User: This nanobody covers a mostly helical, partly charged surface of a DUF424 domain-containing protein from Methanosarcinaceae.

Target: MYVKTYKTEKHFMVAACDKELIGQTLKNEKCEIKVNASFYQGEETTEDVLEDLLMRATTANLIGQKAVACAVRCGIVDPNTAIYFDEIPHALYFTL

Starting nanobody: QVQLQESGGGLVQPGSSLRLSCAASGFTFDDYNMHWVRQAPGKGPEWVSIIKSDGKRTNYATSVKGRFSISRDNPSKTLYLQMNSLRPEDSAVYYCARDDRGSYYNLKNLGFPYRGQGTQVTVSS

Predicted starting complex, target first:
Amino acid sequence: MYVKTYKTEKHFMVAACDKELIGQTLKNEKCEIKVNASFYQGEETTEDVLEDLLMRATTANLIGQKAVACAVRCGIVDPNTAIYFDEIPHALYFTL
Amino acid sequence: QVQLQESGGGLVQPGSSLRLSCAASGFTFDDYNMHWVRQAPGKGPEWVSIIKSDGKRTNYATSVKGRFSISRDNPSKTLYLQMNSLRPEDSAVYYCARDDRGSYYNLKNLGFPYRGQGTQVTVSS
């Protein structure tokens, strides 16, 4: 998986994706998304490291089965709220 | 052989507390993050809580946050769930689960292949 973090004074955003998705355009019946390397492709990460980052995140943007599974397993994403492009989930997380 | 055995469930009134335990054997407990998952009759499994292997990092489903507390005792290979202010919607079979990363990506099943037989919690007026 790739992860890229974005920090401000009050916010810590985590963007993550499965490696194979970089540069692809994903479509479903309602929308389309490009898996933009400039947004998602930071460092390579493991599931444990990504989960630790997500547990500290104020926001998260996740695409791919592995990336979204990490967010579900650490409790920040409800799997029923993910948007699917075929079998590829996309999920967003926000705190206040 | 991985073995997980839950206990401490029961029939209680709303507002009551229960403490669930999970005895682990057949693996290096200290190396694994652990979860609680619950399943009500006629529903899919619901993730409840995680505790990381160090026992310090935890998270909860929004439905139980502030009422439930997960803990572990690595020397005794035991996982706990303290459940306070129980509600009828908390009624379910509760399972402890070992976090088996990289084995499963099926979000509909939560990806926990190693879990115990469960302990029943029933909250009824």

How should I read the comparisons?

Expert: Every structure, gain, loss and tie is a computed estimate, not a measurement. Each candidate is built from and compared with the baseline, the best design so far. Numbering is sequential along each chain and follows no antibody scheme.

User: What does N59S+R101K+L107I do?

Expert: It ranks far better and becomes the baseline. In CDR2, Ser59 hydrogen-bonds to the target backbone at Gly75, where asparagine reached Cys74. In CDR3, Lys101 keeps the salt bridge to target Asp48, while Ile107 stays against target Val68 and Ala69 and adds a backbone bond to Gln65. The binder shifts, bringing its framework Trp47 onto target Asp78, Pro79 and Asn80. No single change can take the credit.

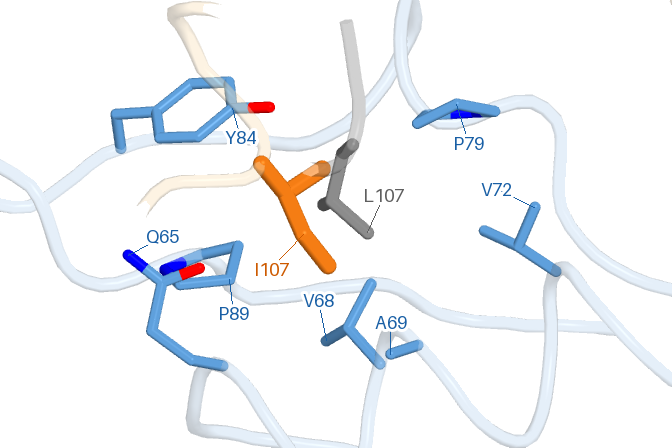
L107I near target Gln65, Val68, Ala69 and Pro89, with the old side chain gray, the new one orange and target residues blue. Throughout, dashed lines are the polar contacts of just the one model drawn; only those that persist from model to model count as bonds in the text.

User: What about N33Y in CDR1?

Expert: This change is expected to help greatly and is carried forward. Binder Asn33 only grazes target Arg73, whereas tyrosine rests against it. An aromatic face suits arginine's flat, charged end, which probably outweighs the lost salt bridge between binder Lys52 and target Glu51.

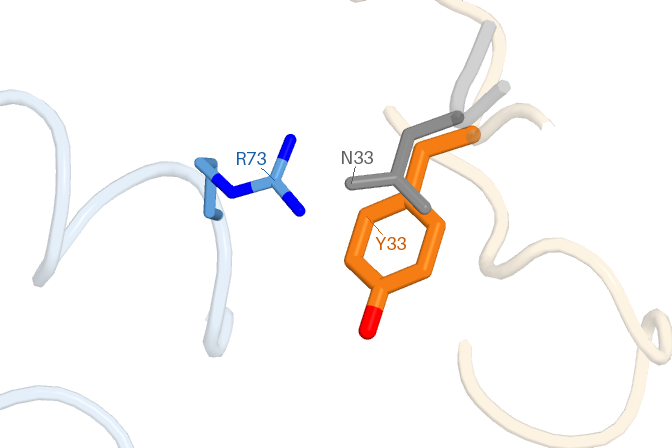
N33Y beside target Arg73.

User: And I50M+D99Q?

Expert: The candidate ranks far worse. In the baseline, binder Ile50 and Asp99 both lie against target Arg73, the aspartate forming a salt bridge. Removing that charge may matter, but the new complex is too uncertain for its contacts to be read.

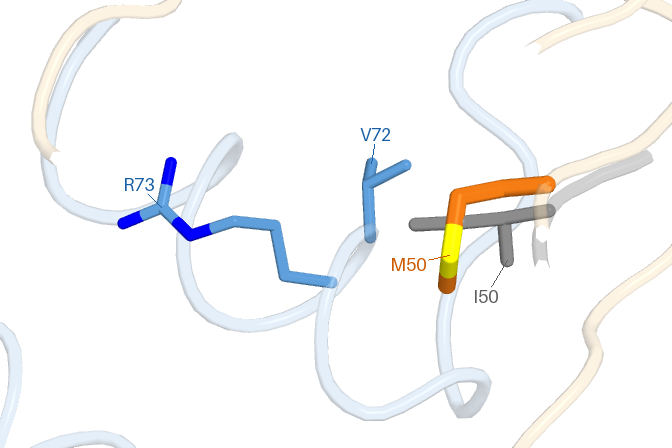
I50M near target Val72 and Arg73.

User: How does D99E+I107L+K108Y fare?

Expert: It is expected to hurt badly. Binder Glu99 still pairs with target Arg73, but Tyr108 leaves lysine's contacts with target Asp86 and Glu87 for Gln65, Val68 and Pro89, previously covered by binder Ile107. The pose shifts, and binder Lys101 loses its salt bridge. The ring may be displacing its neighbor, though the changes are not separated.

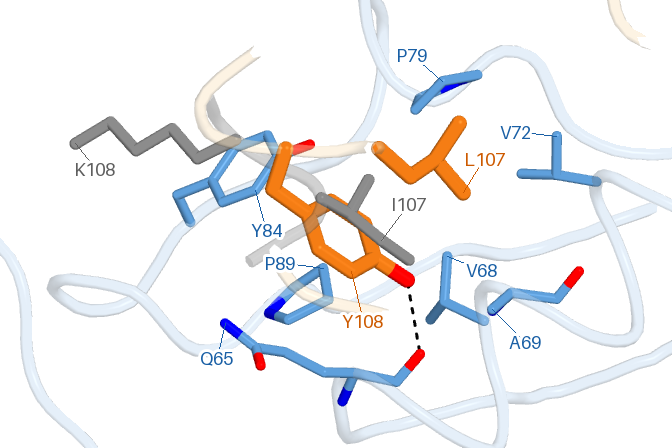
K108Y and I107L among target Gln65, Val68, Pro79 and Tyr84.

User: What happens with S59G?

Expert: It ranks about the same, so the baseline keeps Ser59. Glycine gives up the hydrogen bond and most contact with target Gly75, suggesting that this bond is dispensable.

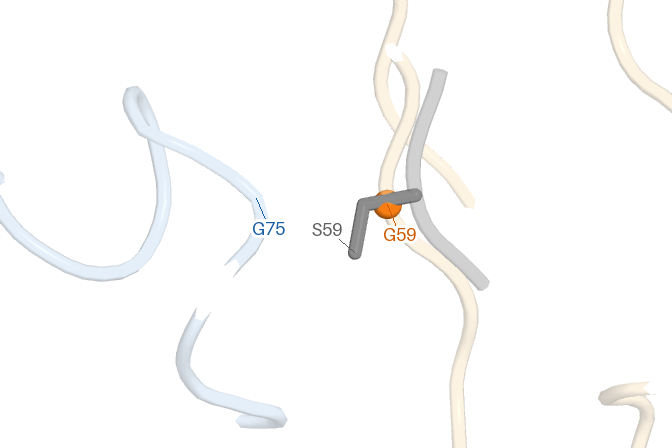
S59G beside target Gly75.

User: And I50F in CDR2?

Expert: It ranks worse. Phenylalanine meets target Arg73 as isoleucine does, but nearby contacts rearrange: binder Trp47 leaves target Asp78, and binder Ser59 switches from target Gly75 to Val72. The ring may fit this spot less well.

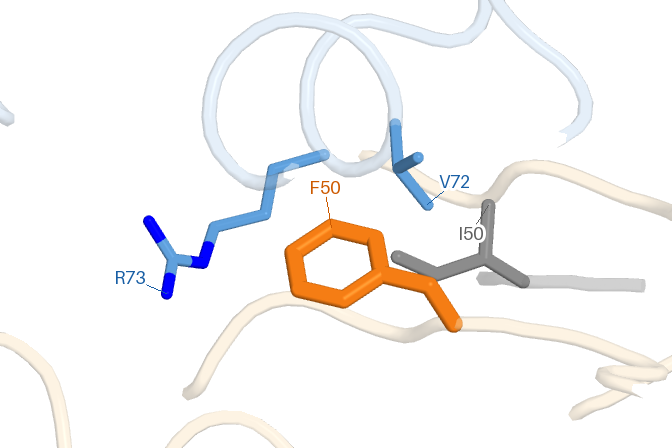
I50F near target Val72 and Arg73.

User: What comes of Y33W+R57W+I107H?

Expert: Together they are expected to hurt greatly. Binder Trp33 stays on target Arg73, and binder Trp57 gains contact with target Cys74 and Gly75. Binder His107, however, abandons the target's Val68 and Ala69 for Tyr84 and Asp86. Uncovering that hydrophobic patch is one plausible cost.

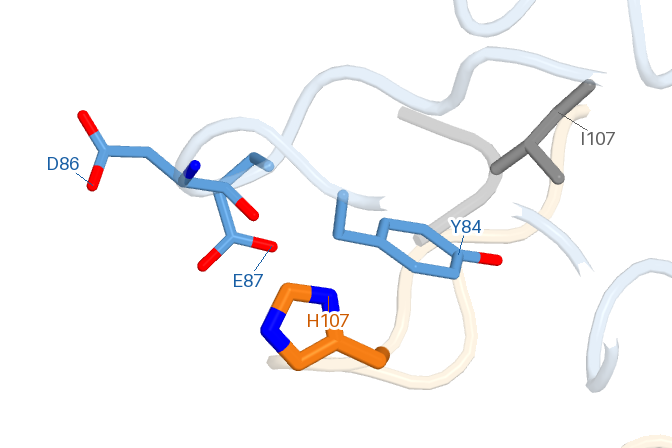
I107H near target Tyr84, Asp86 and Glu87, with the old binder laid onto the new pose.

User: How about H35L+I107T?

Expert: This pair ranks far worse. Binder position 35, in CDR1, has little target contact before or after. Binder Thr107, smaller and more polar than isoleucine, loses the hydrophobic patch and only brushes target Pro79, Asn80 and Tyr84. That seems the likelier cause, although H35L could act indirectly.

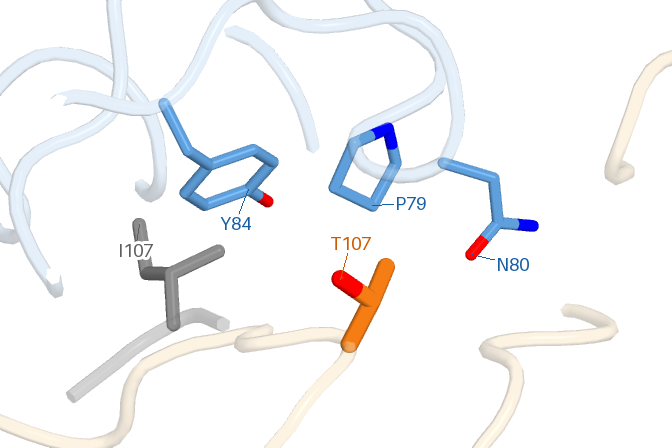
I107T near target Pro79, Asn80 and Tyr84, with the old binder superimposed on the new pose.

User: What does Y33Q+K108Y do?

Expert: It is expected to hurt considerably. Binder Gln33 hardly reaches target Arg73, where the ring had rested. Binder Tyr108 again moves onto target Gln65 and Val68, while binder Ile107 loses its bond to the former and its contact with the latter. Either change could be responsible.

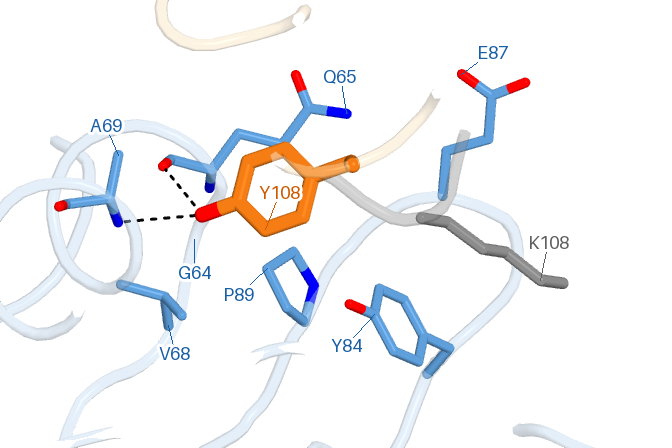
K108Y among target Gln65, Val68, Tyr84 and Pro89.

User: And D99E+K101Y+N106D, all in CDR3?

Expert: The candidate ranks far worse. Binder Glu99 retains the salt bridge to target Arg73, but Tyr101 cannot replace lysine's charge pairing with target Asp48. Binder Asp106 puts a negative charge beside target Glu87, where asparagine made a hydrogen bond. Poorer charge matching is a reasonable inference.

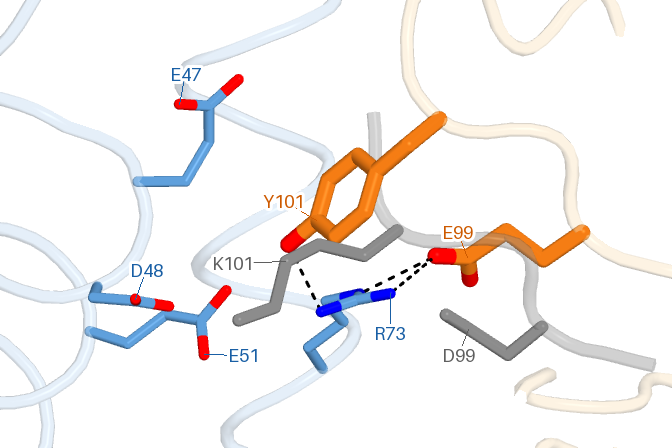
K101Y and D99E near target Glu47, Asp48, Glu51 and Arg73.

User: What about Y105A?

Expert: It is expected to be neutral, and the baseline stands. Both side chains merely skim target Gln65, so the ring appears to add little.

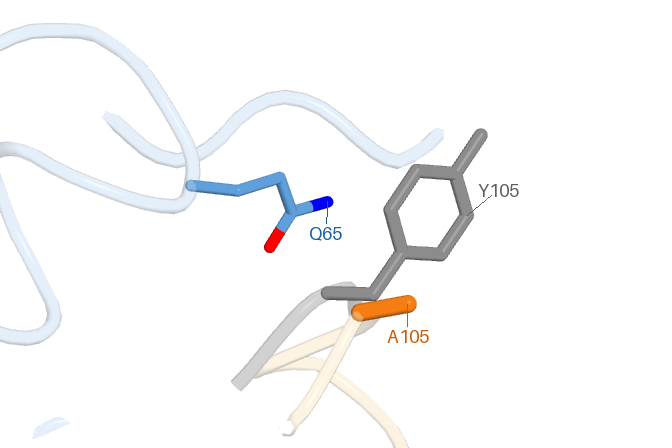
Y105A beside target Gln65.

User: How does D99L+N106I compare?

Expert: It ranks far worse. Binder Leu99 loses the salt bridge and steady contact with target Arg73. Binder Ile106 trades a hydrogen bond to target Glu87 for packing against Gln65, Tyr84 and Pro89, while neighboring binder residues lose hydrogen bonds. Hydrophobic contact seems a poor replacement for these polar pairings.

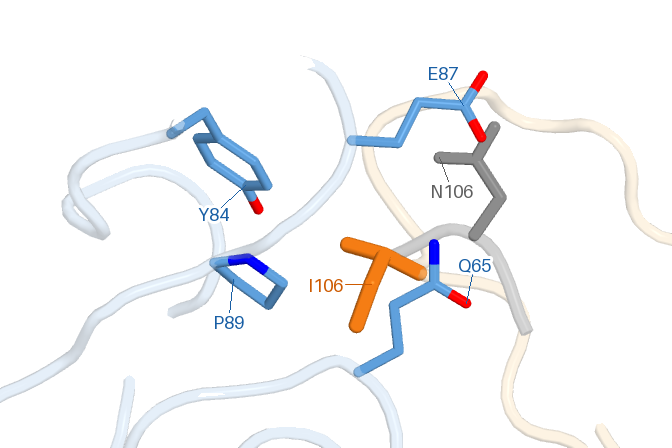
N106I among target Gln65, Tyr84, Glu87 and Pro89.

User: And I107L+G111D?

Expert: This pair is expected to help and becomes the baseline. Binder Leu107 still covers target Gln65, Val68 and Ala69, exchanges Pro89 for Pro79, and adds a backbone bond to Tyr84. Binder Tyr33, Gly102 and Lys108 gain hydrogen bonds to target Glu51, Gln65 and Tyr84, respectively. CDR3 may be better seated, but although its Asp111 makes no lasting target contact, leucine cannot be credited alone.

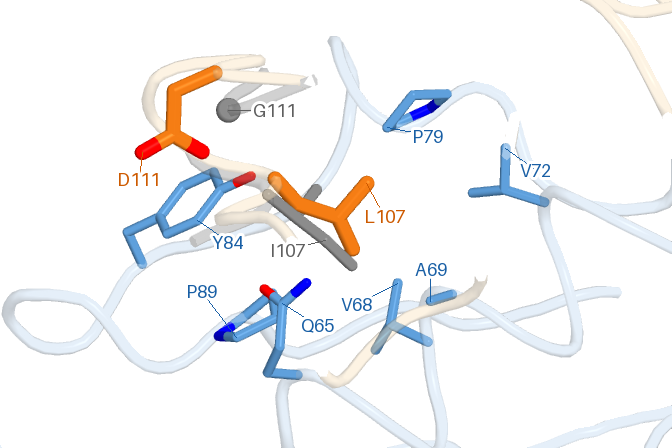
I107L and G111D, shown with target Gln65, Val68, Ala69, Pro79 and Tyr84.

User: What happens with Y105G+N106R?

Expert: It ranks worse. Binder Arg106 turns the hydrogen bond with target Glu87 into a salt bridge, and Gly105 keeps the backbone bond to target Gln65. Yet binder Gly102 loses its bonds to target Glu47 and Gln65, as does Tyr33 to target Glu51. The new charge pair may not repay a disturbed loop.

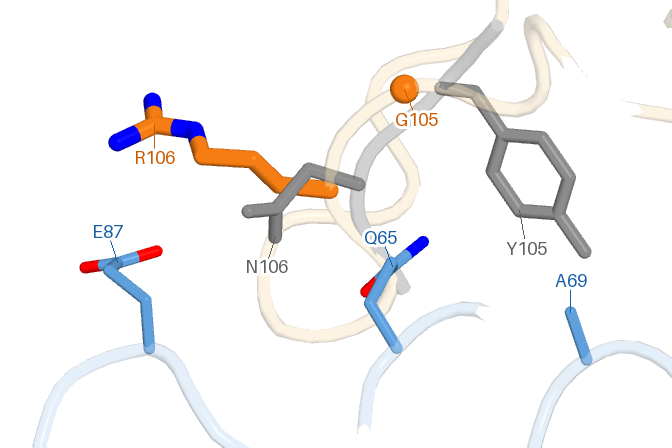
N106R and Y105G near target Gln65, Ala69 and Glu87.

User: And S59L+N106R?

Expert: It is expected to hurt severely. Binder Leu59 touches target Gly75 and Val77 without serine's hydrogen bond, and here Arg106 fails to pair with target Glu87. Binder Tyr33 and Thr62 also lose bonds to target Glu51 and Asp78, so the cost may be spread across the interface.

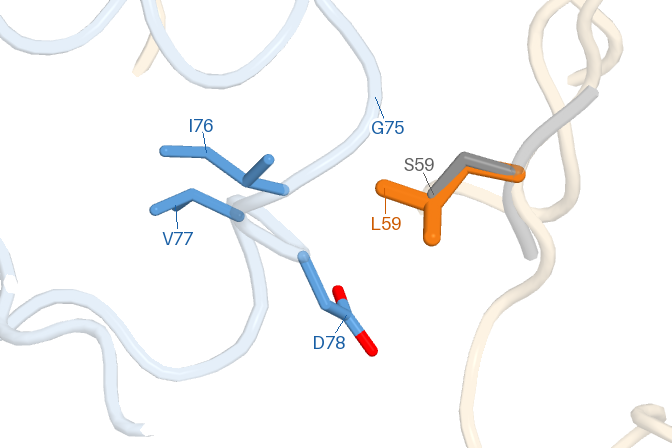
S59L along target Gly75, Ile76, Val77 and Asp78.

User: What does I50E do?

Expert: It ranks worse. Glutamate keeps contact with target Arg73 but forms no salt bridge, bonding instead to the target backbone at Gly75. Binder Tyr33, Arg57 and Ser59 all lose hydrogen bonds. As with phenylalanine, replacing isoleucine seems to unsettle its neighbors.

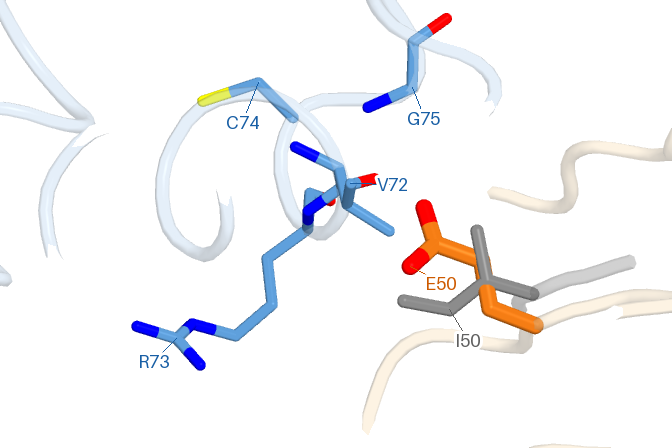
I50E near target Val72, Arg73, Cys74 and Gly75.

User: Which design is best overall?

Expert: The I107L+G111D candidate, which ranks far better than the start and has a confidently predicted interface. Its net changes are N33Y+N59S+R101K+G111D, since position 107 returns to leucine.

Final nanobody: QVQLQESGGGLVQPGSSLRLSCAASGFTFDDYYMHWVRQAPGKGPEWVSIIKSDGKRTSYATSVKGRFSISRDNPSKTLYLQMNSLRPEDSAVYYCARDDKGSYYNLKNLDFPYRGQGTQVTVSS

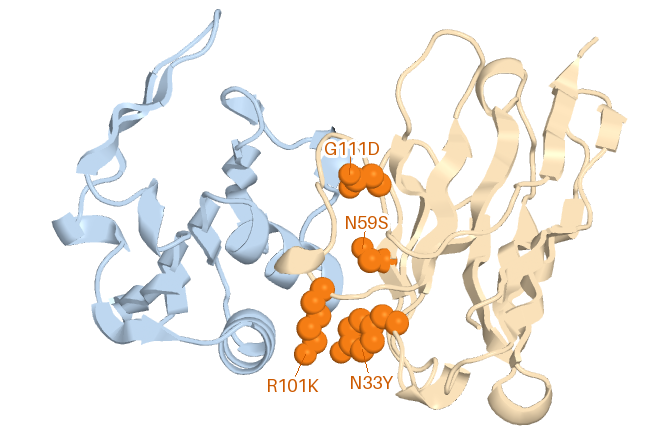
The whole final complex, with the target pale blue, the binder pale orange and side chains that differ from the start as orange spheres.

User: What does this target want from a binder?

Expert: The predictions favor surrounding target Arg73 with an aromatic ring at binder position 33, isoleucine at 50 and aspartate at 99. Tyr33 and Ile50 have the clearest support, from single changes.

Evidence for CDR3 comes mostly from combined changes. It favors leucine or isoleucine at 107 over target Val68 and Ala69, a positive charge at 101 facing target Asp48, and Asn106 and Lys108 beside target Glu87. In the framework, binder Trp47 and Thr62 cover the region around target Asp78, though neither is varied.

Small side chains are tolerated at binder positions 59 and 105, as S59G and Y105A show. The predictions disfavor designs with phenylalanine or glutamate at 50, an uncharged residue at 99, an acid at 106, a polar side chain at 107 or tyrosine at 108.